Target, a RelE/ParE family toxin of a type II toxin-antitoxin system from a Xanthomonadales bacterium (possibly one domain of the protein): MKVEITESAQADLEHGADYYLGAGGLALANRFVDDFERCLGLVASHPEIGSRWVARSRRLPLRQFPYSVVYRIDPEFVLILAIAHHRRDPTDIEKGLPT

Starting binder, a nanobody (VHH) of 122 residues, numbered sequentially along the chain: QVQLVESGGGSAQPGGSLRLSCAVSGSDFRRLFLGWFRQAPGKQRELVARILSGLAVTNYADSVKGRFTISRDNGWNTVYLQSNSLKPEDSAVYYCNVDVLGEDNPQLEKYWGQGTQVTVSS

The two are predicted to dock like this:
């Protein structure tokens, strides 16, 4: 299934990758991005793999990092809405999701 | 050191097509996003299309959806913009962009090409 990504989720990925680059160098940032890309591959192949979540979305946690991919299944594609740290308030994340 | 070389710009008639190319070279970094932005005279630089370098995950400006296609060649480190059904409103300088995670920089870096002019006659 075709996968698209919102500007907000792009910013989330940039912020997370930037954080781990500063904390642990290129090797750690690469692991974070690889884990995210693994999740994208799963969502593309198995759109219903993530747990149902707020605002008609689904959530799939990364394996090695405290983040989840928040996405929505549309008729023609999967839309990546956010890459949310597990300590973020769900209501703050929900307010940022498109209707 | 990251280097970007754009090509494929030029003039087109309305309804015509152009294919823009951007060669991305350099080592010791990870490419995160590759993309195309454009800037018309008197306007701010705007996103046209972006692609996540590890997967064919894309984002398009609404004004180009269905007409423009971004793609890349993983083996050659090249990003393409196939620009179909061109309109006078598409006239702008088109800039290639890459976001990178580099070994020697503790922050994500954004690199830009020099720009290539696309002119669609009115």
């Amino acid at each position: 299934m075709k996968v698209e990504i919102t500007e907000s989720a792009q910013a989330d990925l940039e912020h997370g990758a930037d954080y781990y680059l500063g904390a642990g160098g290129l090797a750690l940032a690469n692991r974070f991005v690889d884990d995210f890309e693994r999740c994208l591959g799963l969502v593309a192949s198995h759109p219903e793999i993530g747990s149902r979540w707020v605002a008609r979305s689904r959530r799939l946690p990364l394996r090695q990092f405290p983040y989840s991919v928040v996405y929505r299944i549309d008729p023609e594609f999967v839309l990546i809405l956010a890459i949310a740290h597990h300590r973020r308030d769900p209501t703050d994340i929900e307010k940022g999701l498109p209707t | 050191q990251v280097q970007l070389v754009e090509s494929g710009g030029g003039s087109a008639q309305p309804g015509g097509s152009l294919r823009l190319s951007c060669a991305v070279s350099g080592s010791d970094f990870r490419r995160l996003f590759l993309g195309w932005f454009r800037q018309a005279p008197g306007k701010q630089r705007e996103l046209v299309a972006r692609i996540l370098s590890g997967l064919a995950v894309t984002n398009y400006a609404d004004s180009v959806k269905g007409r423009f296609t971004i793609s890349r060649d993983n083996g050659w480190n090249t990003v393409y913009l196939q620009s179909n059904s061109l309109k006078p409103e598409d006239s702008a300088v088109y800039y290639c962009n890459v976001d990178v995670l580099g070994e020697d920089n503790p922050q994500l870096e954004k690199y830009w090409g020099q720009g290539t002019q696309v002119t669609v006659s009115s």

The site comprised the target's strand from V3 to T6 and a helical surface between E7 and L40, where acidic residues (E14, D18, D34, E37) lay among hydrophobic ones (L13, A17, L21, V33, F36). The binder's CDR1 and CDR3 met the helices, while CDR2 reached both helices and strand. All structures and effects described here came from computational prediction and were not measured. Each design was made from, and compared with, the best design so far, called the reference.

The first design carried D28L in CDR1, and its modelled interaction was much weaker. The aspartate had only grazed target L26, and the leucine found no consistent partner. Binder L32 lost target L13 and E14, while binder L101 moved from target A17 toward L26 and A29. The aspartate may therefore have mattered indirectly, by holding the loop in shape.

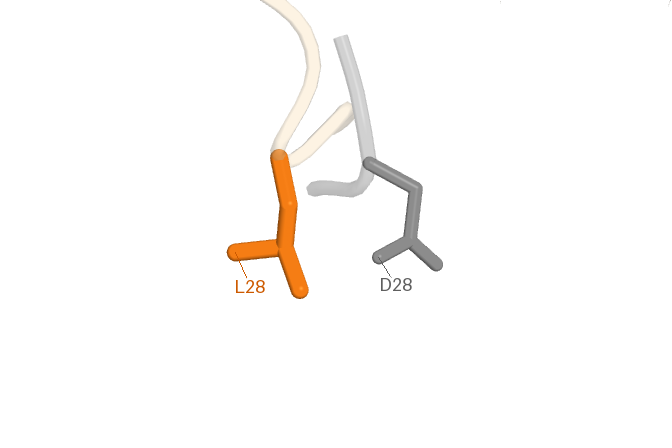
The D28L edit, with no target residue near enough to draw; close-ups show old side chains in gray, new ones in orange and target residues in blue. These views use one predicted model apiece and draw its polar contacts as dashes; only those that persist from model to model count as bonds in the text.

Combining L55H and V57L in CDR2 weakened the modelled interaction. Binder L55 had rested against target E37 and L40, whereas histidine kept only L40. Leucine at 57 preserved the valine's contacts with target V3, E4 and I5 and also reached L40. The two larger side chains may have crowded that region, but their effects could not be separated.

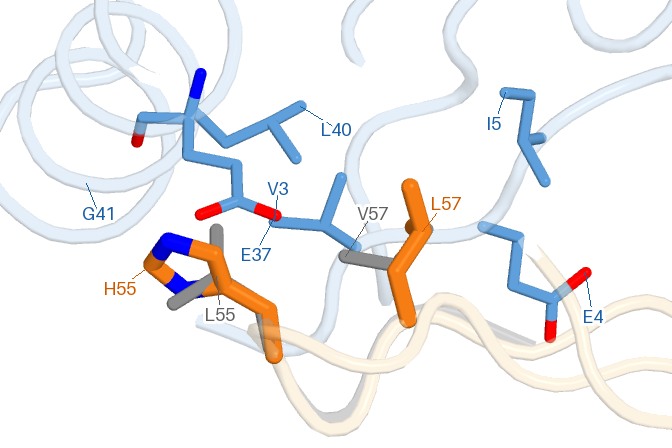
The L55H and V57L edits, with target V3, E4, I5, E37, L40 and G41.

With L108Y in CDR3, the modelled interaction became much weaker. Tyrosine still lay against target E14 and D18, but the backbone hydrogen bond to D18 disappeared, and binder L32 and F33 both lost E14. New CDR3 contacts with target L21 and L26 did not compensate. The large ring appeared to disturb the fit around E14.

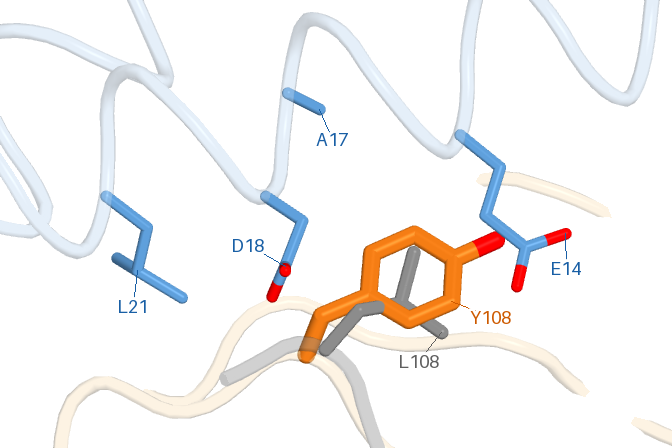
The L108Y edit, with target E14, A17, D18 and L21.

The pair L32N and V57L gave a much weaker modelled interaction. The binder could no longer be placed reliably on the target, so no new contacts could be described. Binder L32 had covered target L13, E14 and V33, a largely hydrophobic patch that would suit asparagine poorly, although the edit at 57 may also have contributed.

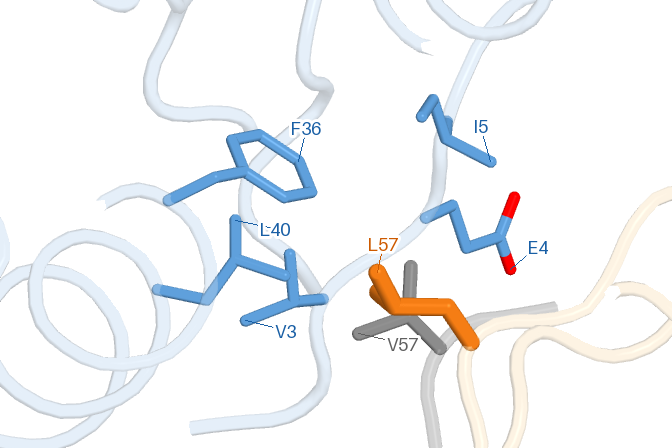
The V57L edit, with target V3, E4, I5, F36 and L40.

D28V and F33Y, both in CDR1, together weakened the modelled interaction considerably. Valine at 28 made no lasting contact. Binder F33 had leaned on target Q10, L13 and E14; tyrosine added a hydrogen bond to the Q10 backbone but gave up L13. In CDR3, L101 lost target L21 and L108 lost its packing with target D18. Either edit could have caused these losses.

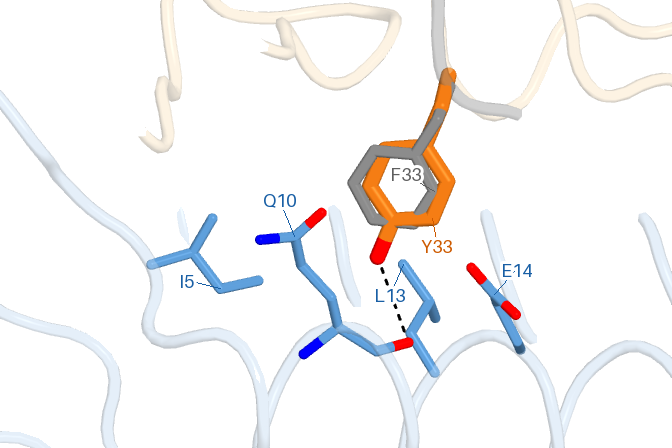
The F33Y edit, with target I5, Q10, L13 and E14.

The next design carried L55A, and the modelled interaction grew stronger. Where leucine had pressed against target E37 and L40, alanine scarcely reached either, so added contact at this position did not explain the gain. Removing bulk may have let CDR2 settle more comfortably, which would also fit the earlier design containing histidine. This design became the reference.

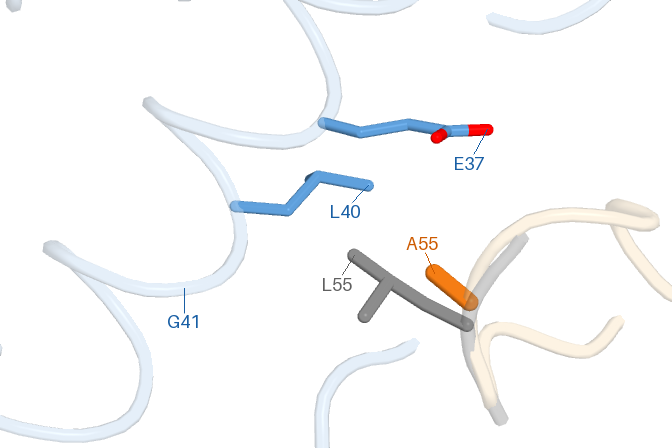
The L55A edit, with target E37, L40 and G41.

L108Q left the modelled interaction much weaker. Glutamine kept the leucine's contacts and added hydrogen bonds to target D18 and the backbone of E14. However, binder K110 lost its salt bridge with E14, binder P106 its backbone bond with target G22, and binder R30 its bond to the target N30 backbone. The local gains apparently came at the expense of the surrounding fit.

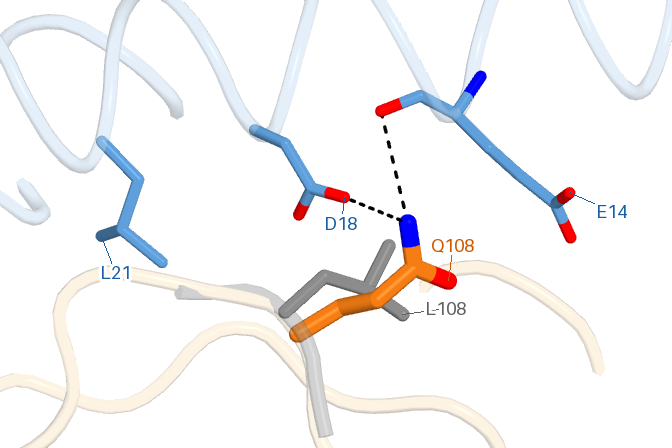
The L108Q edit, with target E14, D18 and L21.

F33Y on its own produced a much weaker modelled interaction. Tyrosine again bonded to the backbone of target Q10 and left L13. Binder T58 and N59 also lost their hydrogen bonds to the backbone of target I5, and N59 its bond to Q10. Accommodating a single hydroxyl seemed enough to pull CDR2 away from the target strand.

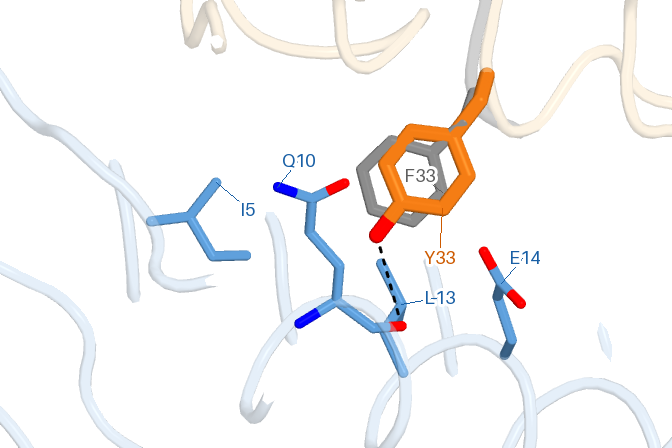
The F33Y edit, with target I5, Q10, L13 and E14.

When L108K was introduced, the modelled interaction weakened sharply. Lysine formed a salt bridge with target E14, but binder K110 lost its own, and the contacts from position 108 to target D18 vanished along with the bond between binder P106 and target G22. Together with tyrosine and glutamine, this suggested that leucine's compact, nonpolar shape helped to seat CDR3.

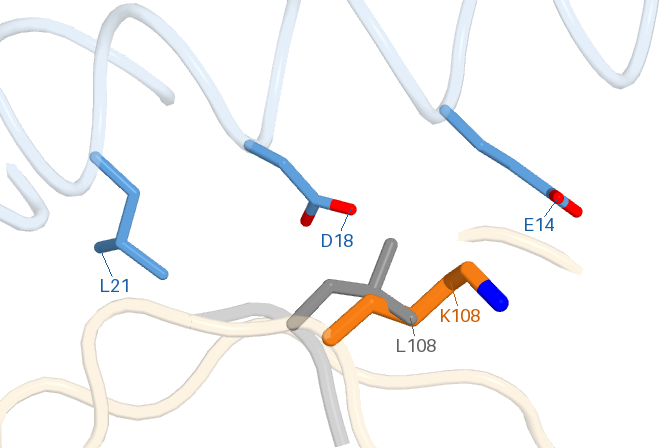
The L108K edit, with target E14, D18 and L21.

D99S in CDR3 strengthened the modelled interaction. The aspartate had placed a negative charge close to target E14, whereas the small, neutral serine formed a hydrogen bond with it. Turning a repulsion into an attraction probably outweighed the loss of a backbone bond from binder G54 to target E37. The edit joined L55A in the reference.

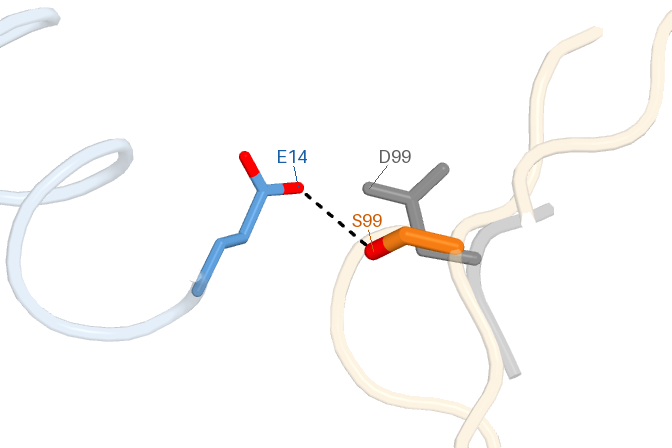
The D99S edit, with target E14.

A weaker modelled interaction followed R50Y in CDR2. Tyrosine reproduced the arginine's hydrogen bond and packing with target Q10 but, being uncharged, could not replace its salt bridge with E14. Binder N59 also lost its bonds to target I5 and Q10, although binder G54 regained target E37. The positive charge at 50 thus appeared useful.

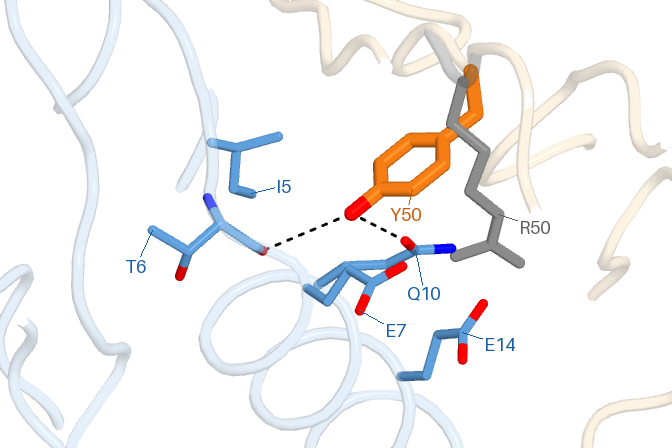
The R50Y edit, with target I5, T6, E7, Q10 and E14.

F33Q combined with V57F made the modelled interaction much weaker. Phenylalanine at 33 had touched target I5, Q10, L13 and E14, while glutamine only brushed Q10 and E14. The new ring at 57 kept target V3 and L40 but lost E4 and I5. Binder R50 abandoned its bonds to target Q10 and E14 for E7, and binder S53 met target E37. The binder had probably shifted, though neither edit alone could be held responsible.

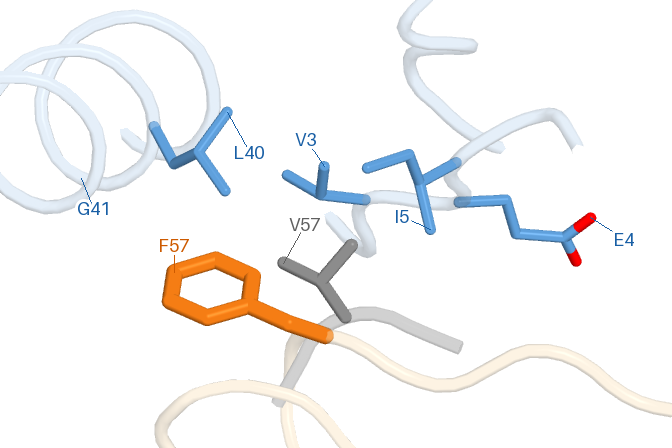
The V57F edit, with target V3, E4, I5, L40 and G41.

With G54R and N59W in CDR2, the modelled interaction became stronger. Arginine, like the glycine before it, hardly contacted target E37. Tryptophan gave up the asparagine's hydrogen bonds to target I5 and Q10 and instead lay along I5, T6 and E7, while binder L47 lost E7. Broader coverage of the strand or added positive charge near an acidic surface could each have helped. Both edits entered the reference.

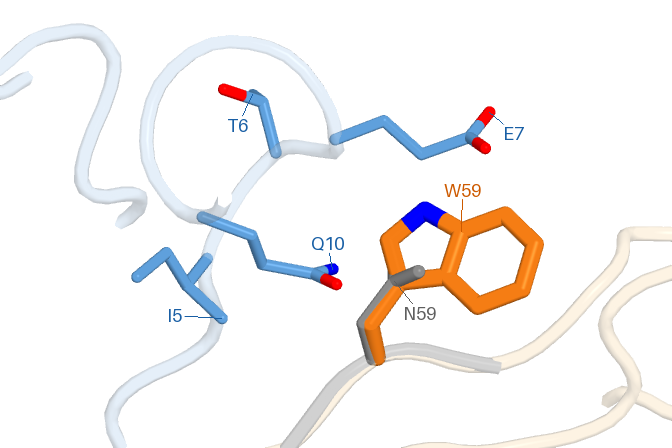
The N59W edit, with target I5, T6, E7 and Q10.

The design carrying N105S and L108E had a much weaker modelled interaction. Neither new side chain kept a stable contact, and binder P106 lost its backbone bond with target G22. Asparagine at 105 had been marginal, whereas leucine at 108 had engaged target E14 and D18. Repulsion between the new glutamate and those acids was a plausible cause, although it was not tested separately.

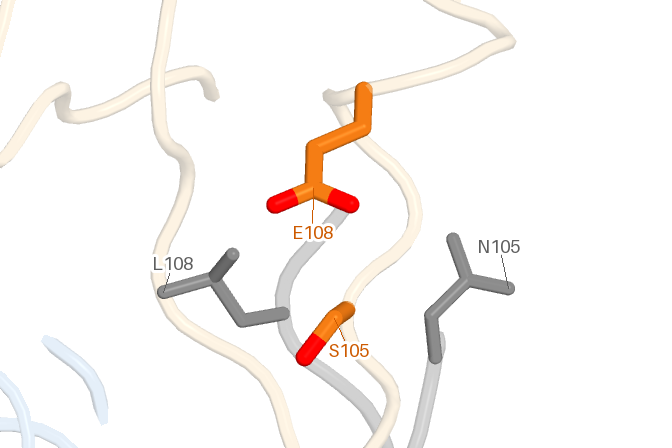
The N105S and L108E edits, with the old binder laid onto the new pose and no target residue near enough to draw.

K110R in CDR3 left the modelled interaction essentially unchanged. Arginine formed the same salt bridge with target E14 as lysine, suggesting that either positive side chain could serve. The reference kept lysine.

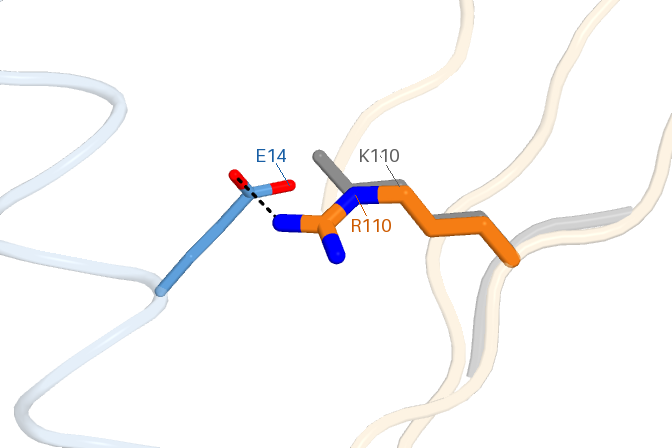
The K110R edit, with target E14.

After W59H, the modelled interaction was about as strong as before. Histidine lost target T6 but kept I5 and E7 and restored a hydrogen bond to the I5 backbone, while binder L47 regained target E7. These exchanges seemed to balance, and tryptophan stayed in the reference.

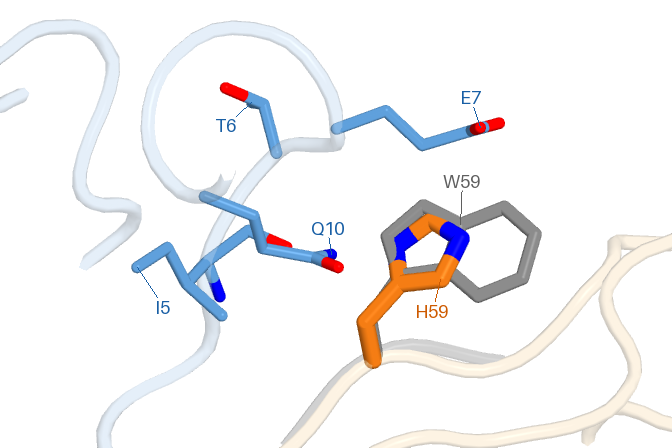
The W59H edit, with target I5, T6, E7 and Q10.

Q107S in CDR3 made no appreciable difference to the modelled interaction. Both glutamine and serine sat at the fringe of target D18 and L21, so shortening the side chain removed little. The edit was not retained.

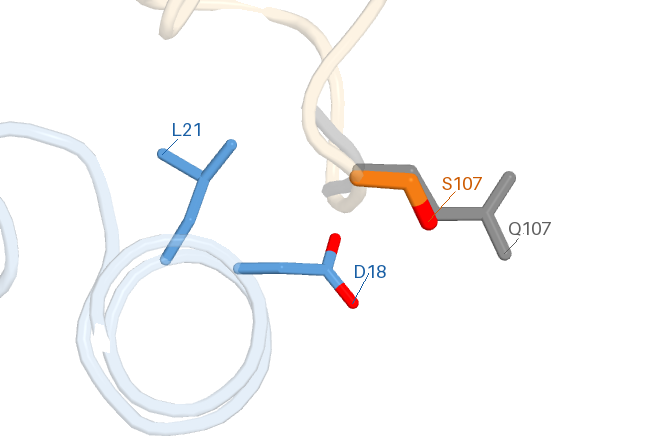
The Q107S edit, with target D18 and L21.

The best design overall carried G54R, L55A, N59W and D99S. Its modelled interaction was much stronger than that of the starting binder, and its interface was predicted with confidence.

Final binder: QVQLVESGGGSAQPGGSLRLSCAVSGSDFRRLFLGWFRQAPGKQRELVARILSRAAVTWYADSVKGRFTISRDNGWNTVYLQSNSLKPEDSAVYYCNVSVLGEDNPQLEKYWGQGTQVTVSS

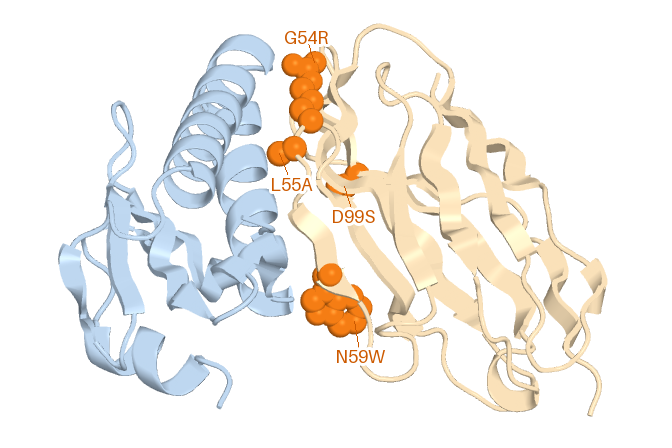
The whole final complex, with the target in pale blue, the binder in pale orange and side chains that differ from the start as orange spheres.

Overall, the predictions favored a binder that surrounded target E14 with complementary groups: a positive charge at binder position 50, lysine or arginine at 110, and neutral serine in place of aspartate at 99. Beside these, they favored nonpolar side chains of closely matched shape, with binder L32 and F33 over target L13 and E14, and binder L108 against target E14 and D18. Along the target strand, the preferred arrangement was binder V57, backbone pairing through T58, and tryptophan or histidine at 59, with a small alanine at 55 and R54 alongside. Binder R30 (with target D34 and E37), L52 (with F36) and L101 (with A17 and L21) also carried the interface but were never varied, while position 107 tolerated a smaller residue.

The predictions disfavored negative charge near target E14, tyrosine at binder position 33 or 50, and every tested replacement of binder L108. Designs that replaced binder D28 with a hydrophobic residue also fared poorly, as did the paired edits that made 32 or 33 polar or enlarged 57. A new hydrogen bond or salt bridge was not predicted to help when it came with the loss of established contacts nearby.